User: How can a small binder cover a site where oily, aromatic side chains lie among charged ones? My target is a periplasmic heavy metal sensor from a Prevotellaceae bacterium.

Target: MSMKTYKRLNWLQRATCAIVIMVAAMAGMYAQPKGERFSPEQFRVHLEGYISHEAGLTASEGKAFFPLFHEMKEKQHKLQDKIFRLKRNGPASNASDKDFATAVLNIKSLEVKKAELEEQYYKKMCKAIPARKVYLAMKAEDRFHRKMLRDFKRRGSRK

Starting minibinder: DFYREFLYYYLQKIKKRVKNVLEDDDDDDDALSILKNIIKLAKKSSIEVAFKPLLNFVKAVFDDDDPEDDFELFSKFL

Model: It has to bury the oily groups while leaving charges paired or in water. All structures and binding outcomes here come from computation rather than measurement. Initially, the binder's first helix runs along target F38, F43, F144, M148 and F152, then reaches target D81 with a salt bridge. Each round mutates the best design so far, the baseline.

User: What does E5L/P53K/L78R do?

Model: Computed binding goes down sharply. Originally, binder E5 touches target F38, P53 touches target M22, and the terminal L78 meets target H145. The variant has no reliable placement, so its contacts are unknown.

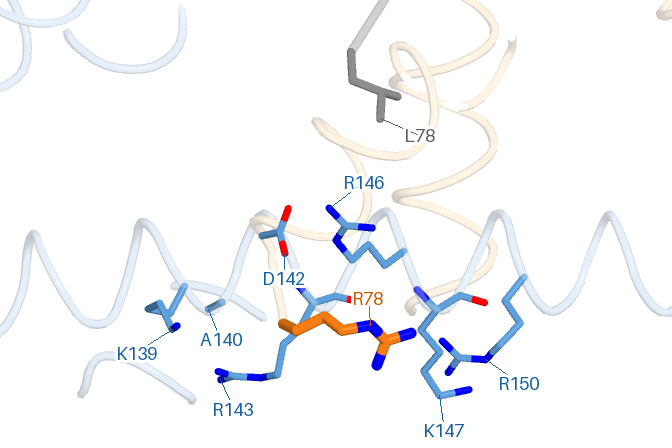
Binder L78R, with the old side chain gray, the new one orange, and target residues including D142, R143 and R146 blue. Dashes in these pictures mark polar contacts in a single prediction; the text counts only contacts that most of the models share.

User: And Y10N/F51Q/D65E?

Model: It scores far below the baseline, without a dependable pose. Binder Y10 normally hydrogen-bonds to target H145, and F51 lies against target F152 and K153. Smaller polar groups may cover these surfaces poorly.

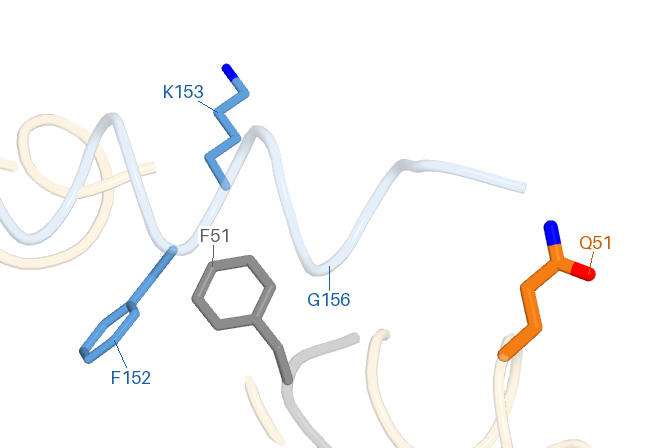
Binder F51Q with target F152, K153 and G156.

User: What about Y9F/E48G/F62L?

Model: This is expected to hurt badly. In the baseline, binder Y9 meets target F38, P40 and F43, E48 pairs with target R155, and F62 touches target F84. Glycine could loosen helix 3, but the variant's position is too uncertain to assign blame.

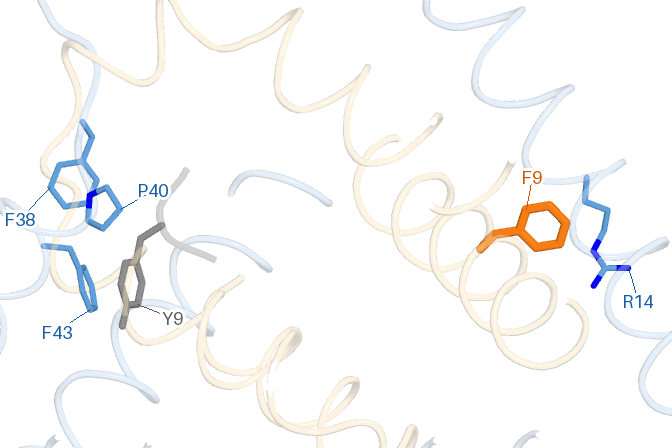
Binder Y9F with target F38, P40 and F43.

User: How does F2I/Q12W/L78T fare?

Model: It is predicted to be helpful and becomes the baseline. In binder helix 1, W12 reaches target P40, whereas Q12 had no steady partner. Binder I2 keeps target H46 and F144 but loses M148, while T78 still meets target H145. Tryptophan against proline plausibly buries more surface, though the pose also shifts and no mutation is isolated.

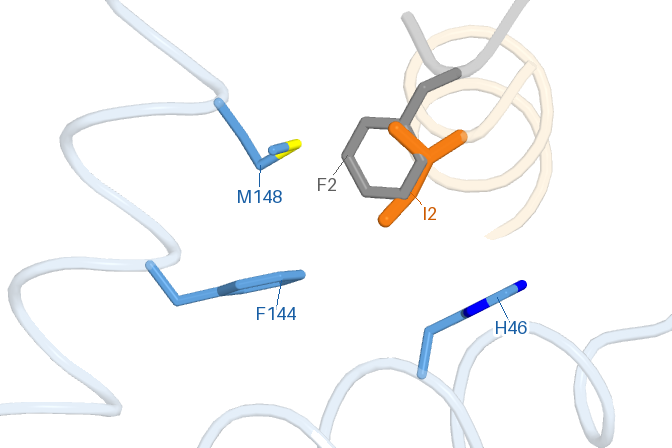
Binder F2I with target H46, F144 and M148.

User: And E5Q/K13M/E48K?

Model: Computed binding goes up, so all three carry forward. Binder position 5 loses its hydrogen bond to target H46, position 48 loses its salt bridge to target R155, and position 13 still only grazes target H77. Those changes don't explain the gain, although binder Y10 now rests against target H145 and M148.

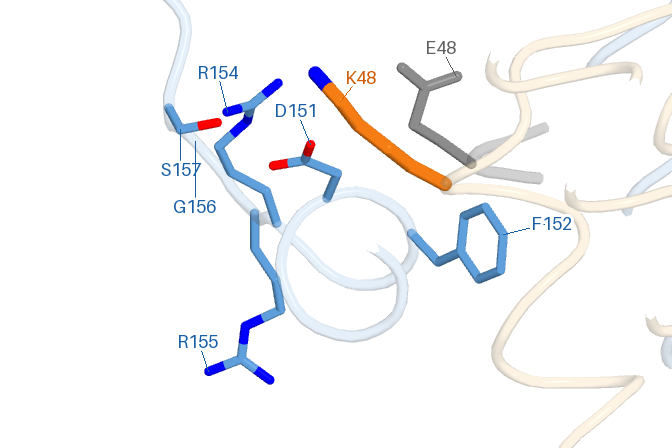
Binder E48K with target F152, R155 and S157.

User: What happens with F6Y/I47P/K76Y?

Model: It scores below the baseline. Binder Y6 gains a hydrogen bond to target H145 but leaves H46, and P47 loses isoleucine's contact with target F152. Binder Y76 keeps target Q80 and F84 while removing a positive charge near target K87. Burying a hydroxyl at position 6 might cost more than its bond repays.

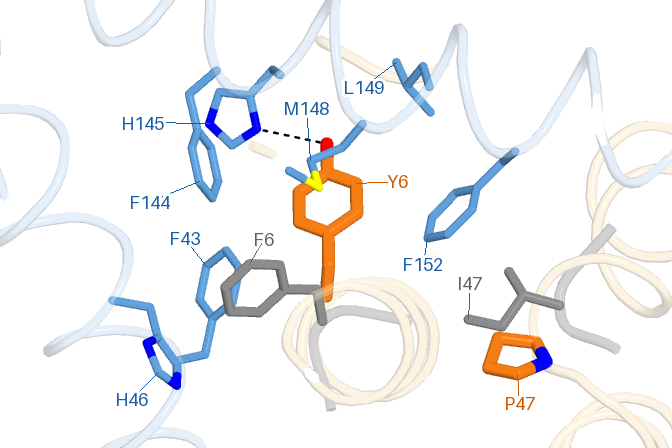
Binder F6Y/I47P with target F43, H46, H145 and F152.

User: What about R17K/D65Y/F71W?

Model: It is predicted to be very harmful, and no trustworthy complex emerges. Baseline R17 bonds to target D81 and the backbone of H77, while F71, in helix 4, lies on target H145, R146 and L149. Either site may be sensitive to side-chain shape.

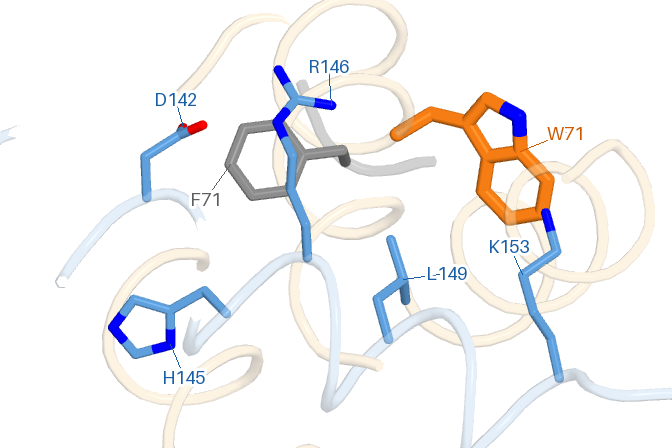
Binder F71W with target H145, R146 and L149.

User: And M13E/N20S/F62D?

Model: Computed binding goes down steeply, leaving the pose unresolved. Binder N20 ordinarily hydrogen-bonds to target D81, which serine may be too short to reach. Aspartate also seems a poor replacement for binder F62 against the ring of target F84.

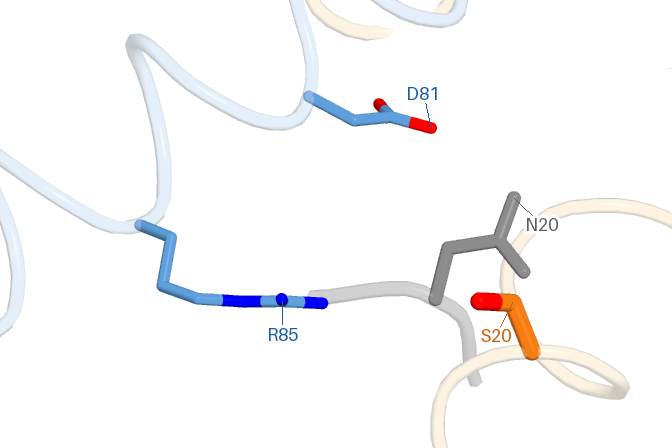
Binder N20S with target D81 and R85.

User: How about Y10Q/D27E/T78I?

Model: This scores far below the baseline, where binder Y10 contacts target H145, M148 and F152, D27 pairs with target R88, and T78 touches target H145. Losing the aromatic ring may matter, but there is no credible new pose to check.

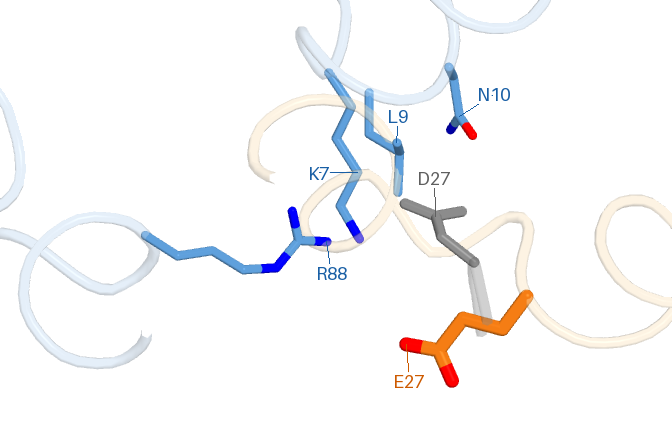
Binder D27E with target L9 and R88.

User: What does R17S/I34H/T78A do?

Model: It is expected to hurt greatly, and its placement is uncertain. Serine cannot reproduce binder R17's salt bridge to target D81. The other mutations may disturb binder I34's fit against target Q13 and T16, and T78's against target H145.

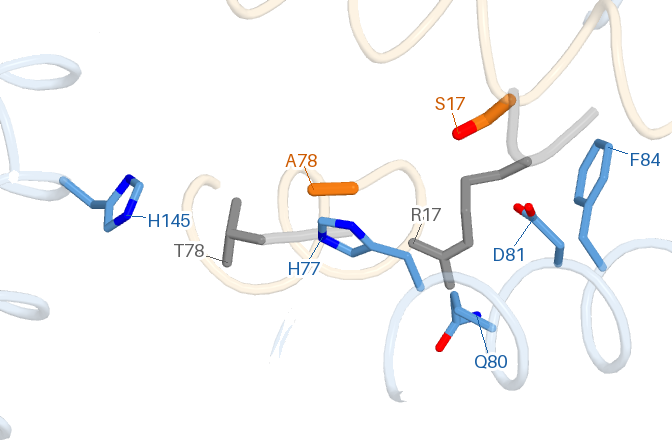
Binder R17S/T78A with target H77, D81 and H145.

User: And F6S/Y9H/V21M?

Model: Computed binding goes far down, with no settled arrangement. Baseline F6 nestles among target F43, H46, F144, M148 and F152, Y9 meets target F38 and F43, and V21 meets target D81 and F84. A small polar serine would probably leave the first cluster unfilled.

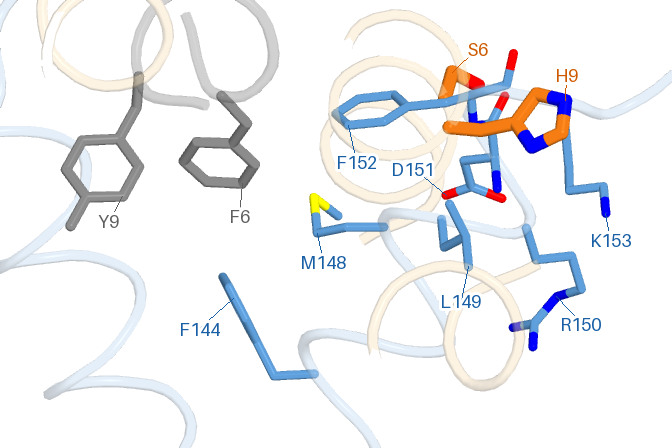
Binder F6S/Y9H with target F144, M148 and F152.

User: What about Y8E/I34L/N56D?

Model: It is predicted to be harmful. Binder position 8 still touches target F38, though glutamate presumably suits that ring less than tyrosine does. Binder position 34 moves from target Q13 and T16 to C17, position 56 stays marginal, and binder D63 loses its salt bridge to target R8.

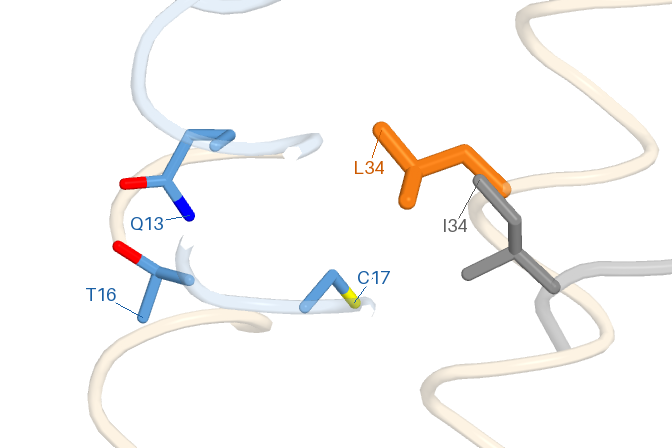
Binder I34L with target Q13, T16 and C17.

User: How does Y9L/F51I/D63Q fare?

Model: It scores far below the baseline and cannot be placed reliably. The mutations remove binder rings facing target F38 and F43 on one side and L149, F152 and K153 on another, plus a charge paired with target R8. Hydrophobicity alone may not replace a broad, flat ring.

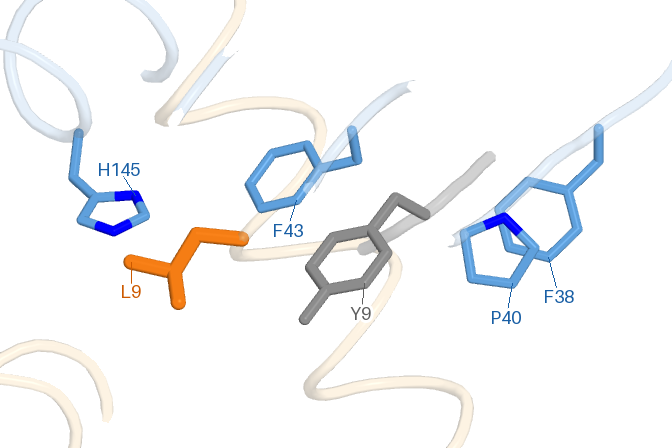
Binder Y9L with target F38, P40 and F43.

User: And Q5L/I47P/K48E?

Model: This is expected to help and becomes the baseline. Where binder Q5 only brushed the surface, L5 sits against target Q42, F43 and H46. Binder P47 keeps target F152 this time, and E48 restores the salt bridge to target R155. Better packing and charge pairing may both contribute, even as the pose shifts and binder Y10 loses target H145.

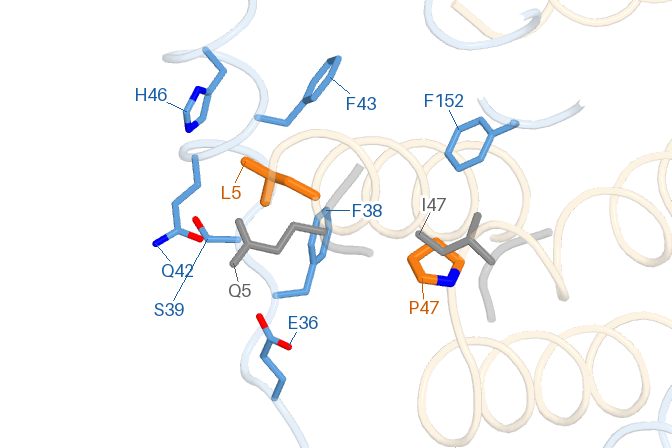
Binder Q5L/I47P with target Q42, F43, H46 and F152.

User: What happens with R17W/V49P/F71V?

Model: It is predicted to be severely harmful, with no convincing pose. Tryptophan removes the binder's charge facing target D81, and valine offers less surface to target H145, R146 and L149. Binder V49 has no steady contact, but proline there could distort helix 3.

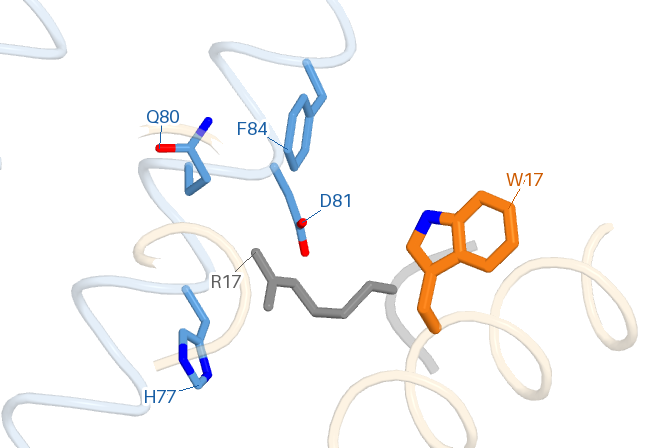
Binder R17W with target H77, D81 and F84.

User: What about L5V/R17K/E48M?

Model: Computed binding goes down a long way. Binder V5 loses leucine's contact with target H46, and M48 touches target F152 and R155 without the former salt bridge. Binder K17 retains arginine's bonds to target D81 and the H77 backbone, so the visible losses point tentatively to the other two mutations.

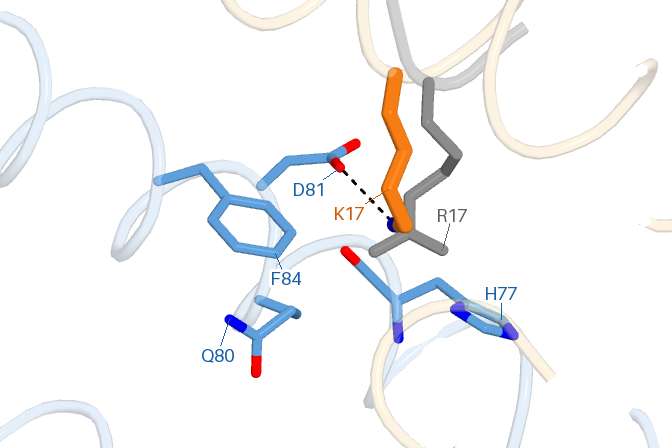
Binder R17K with target H77, D81 and F84.

User: And Y3M/D28L/P53K?

Model: It scores above the baseline and is kept. Binder M3 holds target D151, F152 and R155, but loses tyrosine's hydrogen bond to D151 and contact with M148. Binder position 53 leaves target M22, and position 28 still has no steady partner. The pose shifts, bringing binder E48 onto target G156 and F71 onto target D142, but the contacts offer no clear explanation.

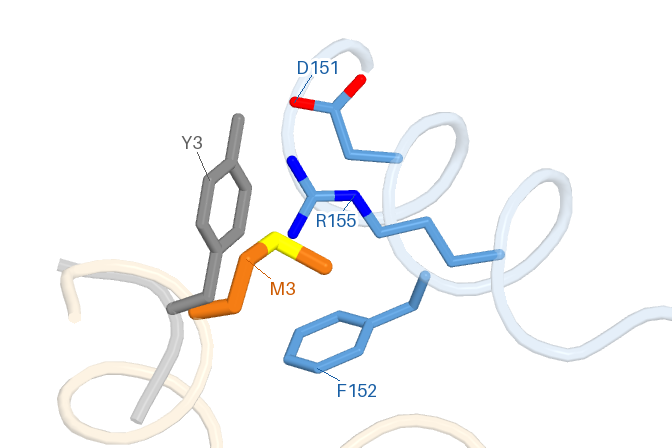
Binder Y3M with target D151, F152 and R155.

User: Which design is best overall?

Model: The one carrying F2I/Y3M/E5L/Q12W/K13M/D28L/I47P/P53K/L78T, which scores far above the start and has a confidently predicted interface.

Final sequence: DIMRLFLYYYLWMIKKRVKNVLEDDDDLDDALSILKNIIKLAKKSSPEVAFKKLLNFVKAVFDDDDPEDDFELFSKFT

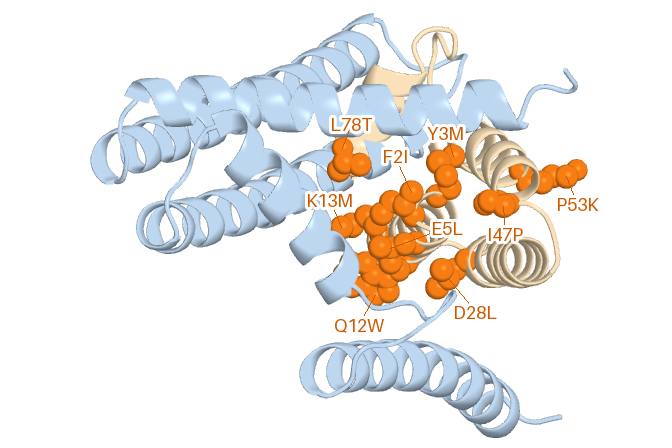
The whole final complex, with the target pale blue, the binder pale orange, and side chains differing from the start as orange spheres.

User: What does this target want from a binder?

Model: The predictions favor a nonpolar face on helix 1: F6 among target F43, F144, M148 and F152, aromatic Y8, Y9 and W12 around target F38, and I2, M3, L5 and L7 alongside. Further along, they favor positive R17 and hydrogen-bonding N20 facing target D81.

Elsewhere, the favored binder places rings against the target's helices: F51 on target L149 and F152, F62 and F77 on target F84, and F71 on target H145 and R146. Its acids meet the surrounding positive charges, with E23 at target R85, D25 and D27 at target R88, D70 at target K153, and E48 at target R155, although one improved design does without that last pair.

Because mutations come in groups, these preferences are inferences: binder L5, P47 and K53 each appear in both gains and losses. Still, the predictions argue against shrinking the binder's rings at 6, 9, 10, 51, 62 and 71, replacing R17, or putting acids against target F38 and F84.